# Antibody variants against a SET domain methyltransferase

The target is a bacterial SET domain-containing protein-lysine N-methyltransferase.

Target sequence: MLHIPSLYIAPSPLGGRGVFTSEPLEEGSIIEISPVIVLPAKDLPAIHRTYLHDYYFLWEDGQCAIALGYGSLYNHAEHPVAEYGMDYADQSISFYCIRAIEAGEEITINYIAGGNEKGEIWFEPR

Starting antibody Fv (chains H: and L:, each numbered sequentially): VH: QVQLQESGPGLVKPSQTLSLTCSFSGFSISSPQTIVGWIRQPSGKGLEWLAYIFFSGAKEYNPSLKSRLTISKDTSKNQVSLKITSVTAADTAVYFCARAFKWIILYWGQGTLVTVSS VL: DIQMTQSTSSLSASVGDRVTITCRASQRISNRLAWYQQKPGKAVKLLIYYASRLASGVPSRFSGSGSGTDYTLTISSLQQEDFATYFCQQDYDLQVTFGQGTKLEIK

The predicted pose of the binder on its target:
Amino acid sequence: MLHIPSLYIAPSPLGGRGVFTSEPLEEGSIIEISPVIVLPAKDLPAIHRTYLHDYYFLWEDGQCAIALGYGSLYNHAEHPVAEYGMDYADQSISFYCIRAIEAGEEITINYIAGGNEKGEIWFEPR
Amino acid sequence: QVQLQESGPGLVKPSQTLSLTCSFSGFSISSPQTIVGWIRQPSGKGLEWLAYIFFSGAKEYNPSLKSRLTISKDTSKNQVSLKITSVTAADTAVYFCARAFKWIILYWGQGTLVTVSS
Amino acid sequence: DIQMTQSTSSLSASVGDRVTITCRASQRISNRLAWYQQKPGKAVKLLIYYASRLASGVPSRFSGSGSGTDYTLTISSLQQEDFATYFCQQDYDLQVTFGQGTKLEIK
Repeated sequence: MLHIPSLYIAPSPLGGRGVFTSEPLEEGSIIEISPVIVLPAKDLPAIHRTYLHDYYFLWEDGQCAIALGYGSLYNHAEHPVAEYGMDYADQSISFYCIRAIEAGEEITINYIAGGNEKGEIWFEPR
Repeated sequence: QVQLQESGPGLVKPSQTLSLTCSFSGFSISSPQTIVGWIRQPSGKGLEWLAYIFFSGAKEYNPSLKSRLTISKDTSKNQVSLKITSVTAADTAVYFCARAFKWIILYWGQGTLVTVSS
Repeated sequence: DIQMTQSTSSLSASVGDRVTITCRASQRISNRLAWYQQKPGKAVKLLIYYASRLASGVPSRFSGSGSGTDYTLTISSLQQEDFATYFCQQDYDLQVTFGQGTKLEIK
């Protein structure tokens, strides 16, 4: 599991806890690569009976996934500061900045619009 | 801006196969987390979910209708299709296509009326 | 499956009224409830998801509340464009189900 060292959890104005950065982050920076626990489709009704119903991601084949590290803790925003992409082969989710993020700012994603609204490739490897 | 447009036959005879197509613009049906599918509303009745297809190609069907339903997608045309075999008058309805997030429908098409009549 | 019941099929009101529409689930659904607005000739619109969260672009006069099996949609000051049919939907189970709808008509 790889995440930047500046991440921290604090109370969020969006409700509950949120994930924040203590350092400024540049557009396109990788925030975290979260390994996931993948659950079979038959388990989904059981998850909906638990607190986890707000935290899972849809996976492939009707499965769902719980991201580890901070990956299940990012709050939703309509105009987020980050996006995410799934790697089904490695069973991980990558989170990355879609704009510069200031120190102390909450890191948010848009769960409702899906991951990469503008395409699946969000950065070029160097 | 996201838009969904149903296309269907209008009139179908009993025992035939009903075929519907939904064309999507403003997003890709292969975008991660995307669920697309079909809901119908018989005249004077409530809404009934029929089928979903996931961005990954996985499919879910209403169990009461599963034996008669086939959902498919064509990613090159950004389209989703539904077939209902062996139709009866009970299949007369307005048919909506939909884009959903975790089964919450974010966007609906305007609907297309299909009448099953001899 | 989980049955969703809207006990009122039709409701008459005037512009400016505060309107409440109710929805009951046949079992507890952990706030996994959405509200939709349907008008003739127009695409259905999402208003509320997860029982109380306002969808993007929806006027703030709309609000949702409730828990367990009992949920409400409230329009705080009815506008002329709000005359429509309103449906609730549960997304707790994979087999989503809808209420029968409540038609809001001009008095």

All structures and outcomes here are computed rather than measured, with each replacement judged by its predicted interface.

## CDR-H3 and the surrounding loops

What does H:A58I/H:K102F do to the starting design?

It gives a poorer predicted binder. Originally, H:Ala58 in CDR-H2 rests against target Asp61, while H:Lys102 in CDR-H3 lies against target Tyr56 and hydrogen-bonds to its backbone. A phenylalanine side chain cannot make that bond, a plausible cost, but the mutant has no reliable pose and either replacement could be responsible.

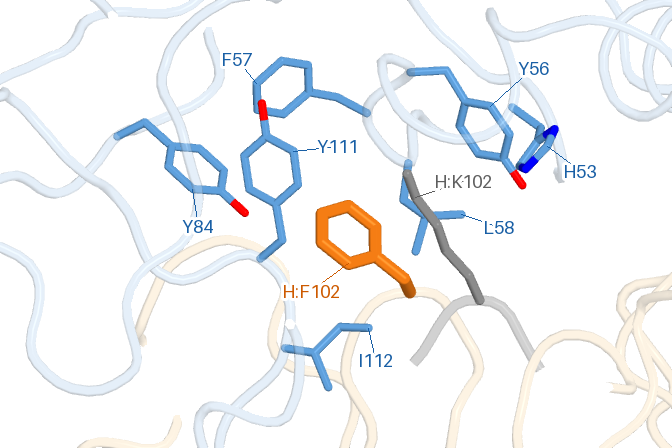
H:K102F near target Tyr56, Phe57 and Leu58, with the old side chain gray, the new one orange and target residues blue. Throughout, dashed lines are the polar contacts of just the one model drawn; the text goes by what most predictions agree on, which may be fewer bonds.

How does H:F101M fare?

The calculation disfavors it. H:Phe101 in CDR-H3 sits against target Tyr111 and Ile112. Methionine's contacts are uncertain, but since it is also hydrophobic, the result suggests that this patch prefers a flat, rigid ring.

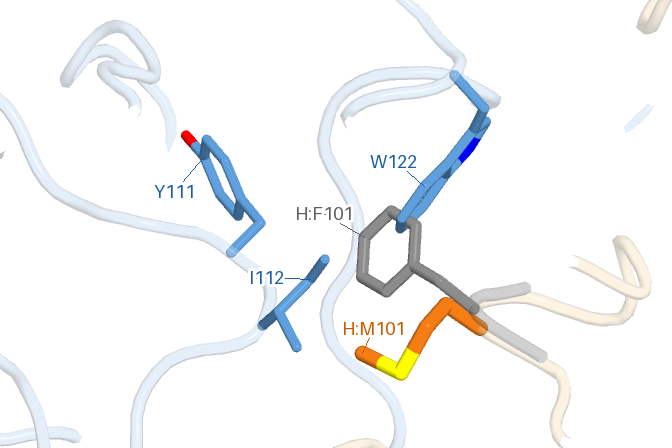
H:F101M beside target Tyr111, Ile112 and Trp122.

What happens with H:K102V/L:R32T?

This mutant is a poorer predicted binder and cannot be placed confidently. Valine cannot reproduce the hydrogen bond from H:Lys102 to the target's Tyr56 backbone. In CDR-L1, threonine may be too short to reach target His48 and His53 as L:Arg32 does.

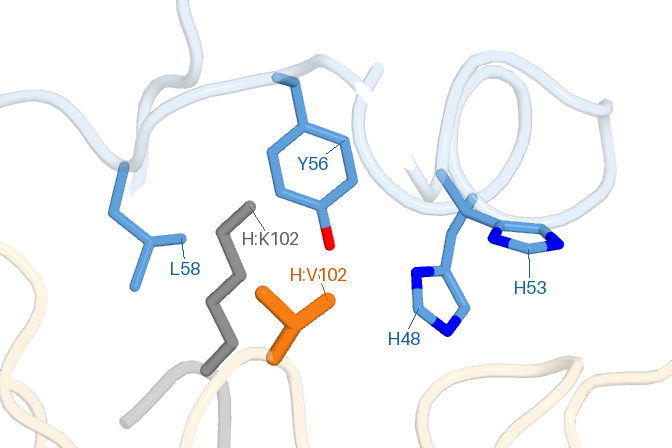
H:K102V near target His53, Tyr56 and Leu58.

## CDR-H1, CDR-H2 and the light-chain loops

What is the effect of H:Q33A/L:Y92N?

The pair is disfavored by the calculation. H:Gln33 in CDR-H1 touches target Leu58 and Tyr84 and hydrogen-bonds to the Leu58 backbone. L:Tyr92 in CDR-L3 lies against target His48 and Arg49, bonding to His48 through its own backbone. Both smaller residues probably give up packing, and alanine has no polar tip, though no dependable pose confirms this.

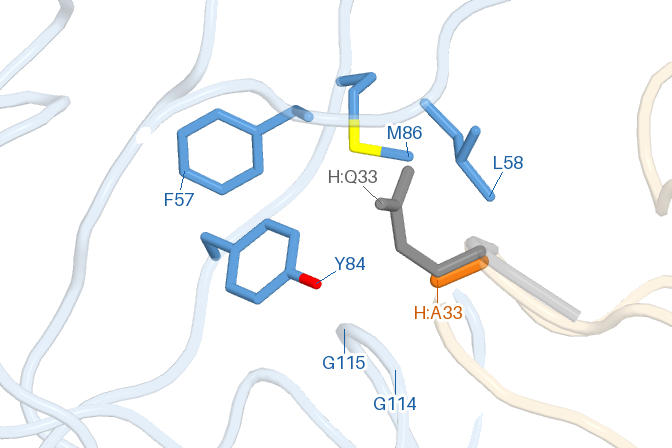
H:Q33A laid onto the earlier pose, near target Leu58 and Tyr84.

How does L:R32W compare?

It is a poorer predicted binder, with uncertain placement. A bulky, rigid ring replaces the flexible arginine beside target His48 and His53. The site may need arginine's charge or hydrogen-bond donors more than extra surface.

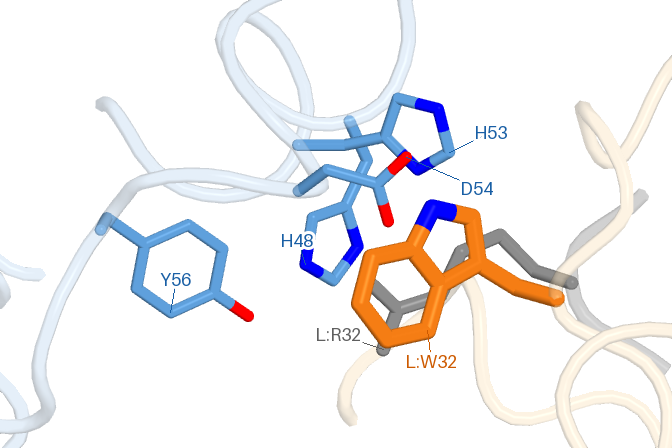
L:R32W laid onto the earlier pose, near target His48, His53 and Asp54.

What comes of H:F54R/H:R99K?

The calculation disfavors this mutant and leaves its pose unresolved. H:Phe54 in CDR-H2 covers target Leu58, where arginine would bring a charge against a nonpolar side chain. H:Arg99 in CDR-H3 only grazes target Ala113, but its replacement could contribute too.

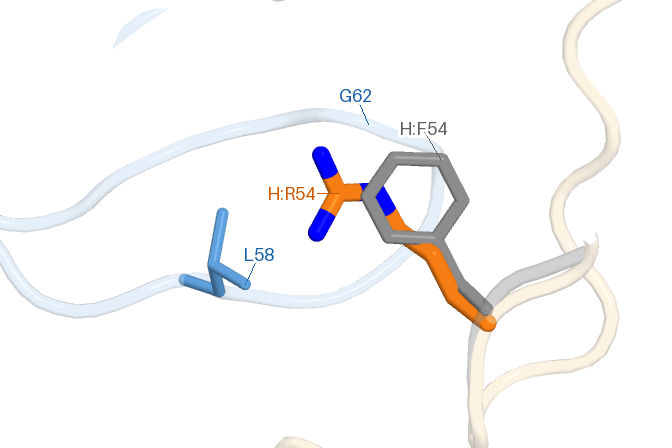
H:F54R laid onto the earlier pose, near target Leu58 and Gly62.

What about H:F54L/L:R32Y?

It is a poorer predicted binder, so the start remains the working design. Leucine keeps hydrophobic character at the position facing target Leu58, while tyrosine removes the positive charge beside target His48 and His53. The loss with L:R32W casts suspicion on the light-chain replacement, but the effects are not separated and the new contacts are unknown.

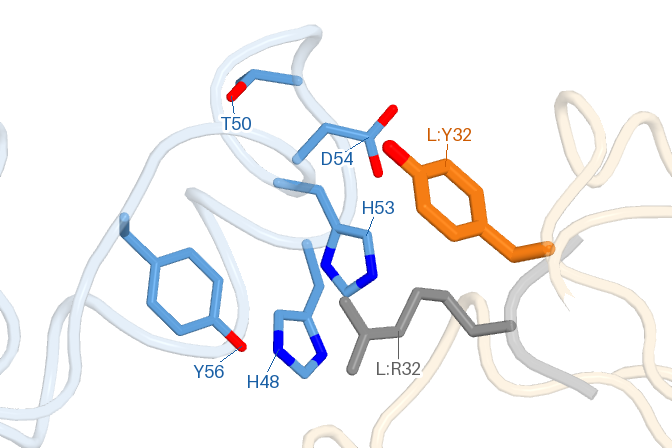
L:R32Y near target His48, His53 and Asp54.

Where does L:Y50E rank?

It is favored by the calculation and becomes the working design. L:Tyr50 in CDR-L2 only brushes target Asp54, and glutamate puts a like charge beside it, so the local contact does not explain the gain.

The pose shifts, however. L:Arg32 takes over from L:Arg53 in forming a salt bridge with Asp54, H:Pro32 reaches target Glu117, and H:Phe55 moves from target Met86 to Trp59. L:Tyr92 loses its backbone bond to target His48. The benefit may lie in this overall rearrangement.

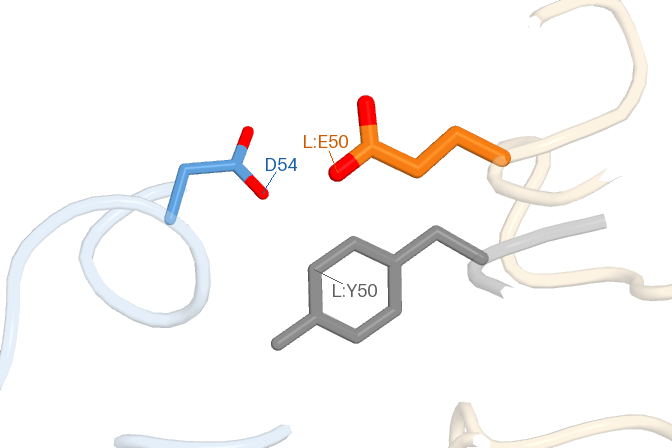
L:Y50E beside target Asp54.

## The heavy-chain loops around target Leu58

How does H:Q33Y/L:Q27W affect the working design?

It makes a far poorer predicted binder, without a trustworthy pose. H:Gln33 fits against target Phe57 and Leu58 and bonds to the Leu58 backbone, whereas L:Gln27 in CDR-L1 has no consistent contact. Tyrosine disrupting that fit is the likelier cause, although it is not tested alone.

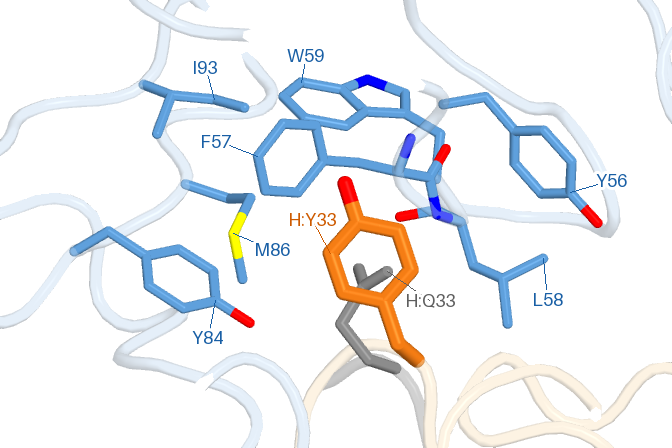
H:Q33Y laid onto the earlier pose, near target Phe57, Leu58 and Tyr84.

What does H:F101I/H:W103T do?

The calculation strongly disfavors it. In CDR-H3, H:Phe101 meets target Tyr111 and Ile112, while H:Trp103 now touches and hydrogen-bonds to target His48. The new contacts are unresolved, but two small, branched side chains probably cannot fill the space these rings leave.

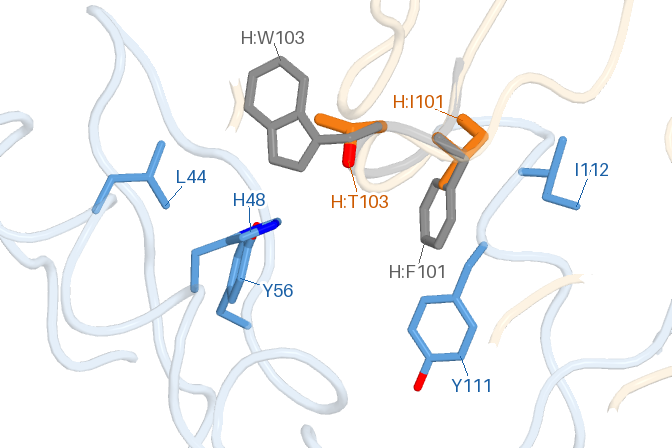
H:F101I/H:W103T laid onto the earlier pose, near target His48, Tyr111 and Ile112.

How does H:S56F fare?

It is a better predicted binder and is carried forward. Serine at this CDR-H2 position touches target Glu60. Phenylalanine also reaches target Trp59 and Tyr88, suggesting a gain from aromatic packing. Meanwhile H:Phe55 leaves Trp59, and L:Arg32 trades its salt bridge with target Asp54 for a hydrogen bond to the His48 backbone.

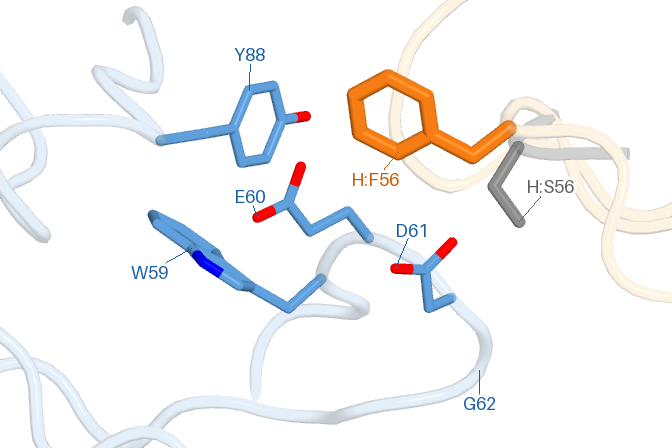
H:S56F near target Trp59, Glu60 and Tyr88.

What follows from H:P32Q/H:Q33K?

The mutant is a much poorer predicted binder, and its placement is unreliable. H:Pro32 only skims target Met86, Gly114 and Gly115, but its ring may hold CDR-H1 in shape. Lysine, lacking the amide of H:Gln33, may also fit poorly against target Phe57 and the Leu58 backbone.

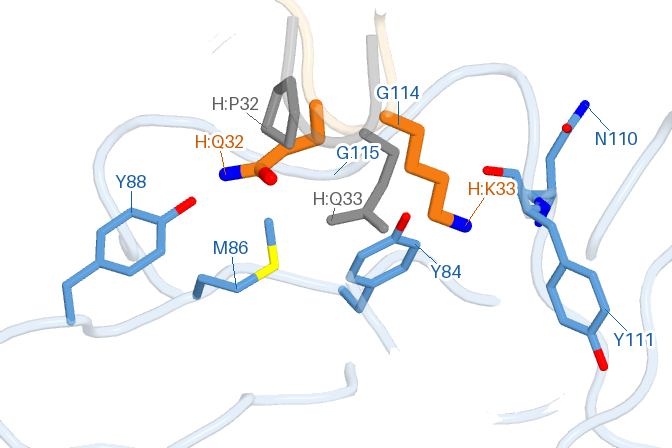
H:P32Q/H:Q33K laid onto the earlier pose, near target Tyr84, Met86 and Gly115.

What happens with H:F54L/H:F55V?

The calculation favors the pair, and both join the working design. Beforehand, H:Phe54 lies against target Leu44 and Gly62, and H:Phe55 against Leu58. Afterward, H:Leu54 takes up Leu58, H:Val55 has no lasting contact, and H:Trp103 moves from target His48 onto Leu58. The smaller CDR-H2 side chains may let a snugger hydrophobic cluster form there.

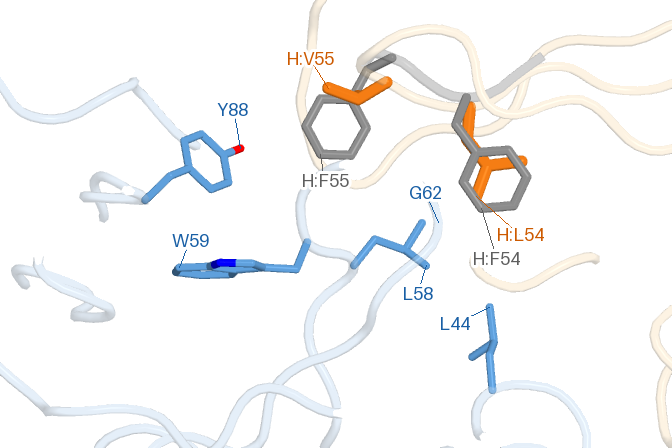
H:F54L/H:F55V near target Leu44, Leu58 and Gly62.

How does H:F27M/H:F56S/L:D91Y compare?

It is a better predicted binder, and all three replacements are kept. In CDR-H1, H:Met27 reaches target Ala113, where phenylalanine makes no steady contact. The restored H:Ser56 gives up target Tyr88, keeps Glu60, and adds Asp61 and a hydrogen bond to the Gly62 backbone.

In CDR-L3, L:Tyr91 retains aspartate's main-chain bond to target His48, while L:Arg32 loses packing and a hydrogen bond with that histidine. Because the replacements arrive together, this does not show that serine beats phenylalanine.

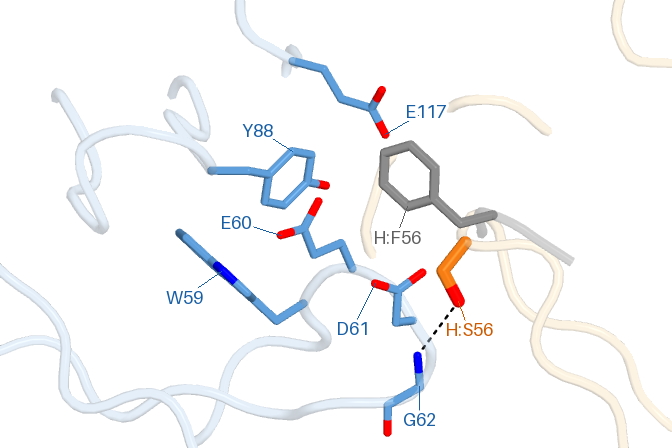
H:F56S near target Glu60, Asp61 and Gly62.

## The target surface from Leu44 to Tyr56

What is the effect of L:L94N?

It is disfavored by the calculation and is not kept. L:Leu94 in CDR-L3 nestles against target Leu44, Pro45 and His48, whereas asparagine only brushes the latter two. H:Trp103 also loses target Leu58, and L:Arg32 swaps its hydrogen bond to target His53 for a salt bridge with Asp54. New contacts from L:Tyr91 to His53 and L:Asp93 to target Arg49 apparently cannot offset the lost hydrophobic packing.

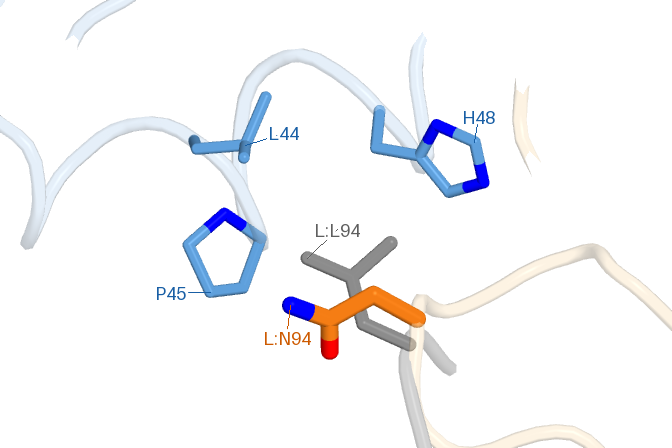
L:L94N beside target Leu44, Pro45 and His48.

What does H:K102D do?

It yields a far poorer predicted binder. H:Lys102 bonds to the backbones of target His53 and Tyr56 and lies along Tyr56. Aspartate still hydrogen-bonds to both residues, but packs against His53 instead and brings a negative charge close to target Asp54. Repulsion probably contributes, as may the loss of the bond from H:Ser31 to the target's Ile112 backbone.

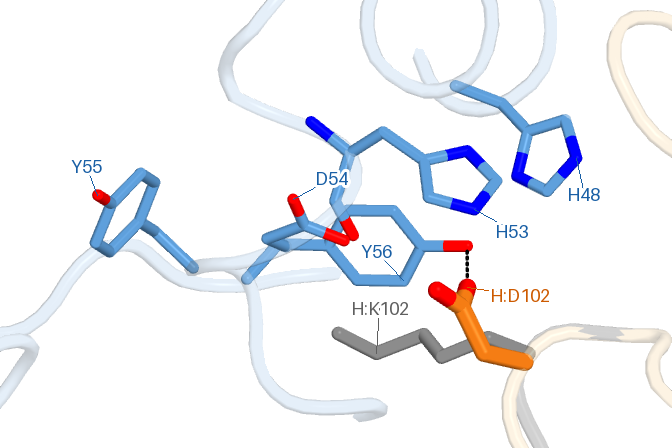
H:K102D near target His53, Asp54 and Tyr56.

## The whole interface

The best design carries H:F27M/H:F54L/H:F55V/L:Y50E/L:D91Y. It is a far better predicted binder than the start, with a confidently modelled interface.

Its sequence: VH: QVQLQESGPGLVKPSQTLSLTCSFSGMSISSPQTIVGWIRQPSGKGLEWLAYILVSGAKEYNPSLKSRLTISKDTSKNQVSLKITSVTAADTAVYFCARAFKWIILYWGQGTLVTVSS VL: DIQMTQSTSSLSASVGDRVTITCRASQRISNRLAWYQQKPGKAVKLLIYEASRLASGVPSRFSGSGSGTDYTLTISSLQQEDFATYFCQQYYDLQVTFGQGTKLEIK

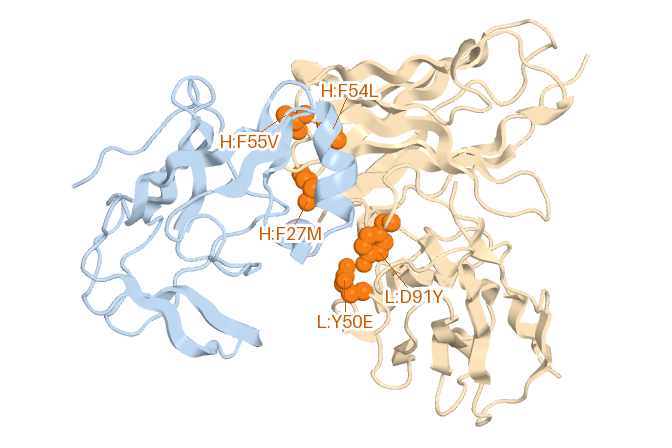
The final complex, with the target pale blue, the binder pale orange and side chains that differ from the start as orange spheres.

What does this target want from a binder?

The predictions favor hydrophobic side chains on three target patches: H:Ile35, H:Leu54 and H:Trp103 around Leu58; aromatic H:Phe101 on Tyr111 and Ile112, with H:Leu106 alongside; and L:Leu94 on Leu44 and Pro45.

They also favor polar side chains that reach the target's backbone: H:Gln33 to Leu58, H:Lys102 to His53 and Tyr56, and L:Arg32 to His48 and Thr50. H:Ser31 and H:Arg99 add similar bonds at Ile112. There is more latitude at H:56, where serine and phenylalanine both appear in favored mutants, and H:55 need not touch the target.

The calculations argue against losing the H:Phe101 ring, making L:Leu94 polar or putting an aromatic in place of L:Arg32, and every pair that alters H:Gln33 is disfavored. Negative charge near target Asp54 depends on position: the predictions favor it at L:50, where the pose shifts, and strongly disfavor it at H:102.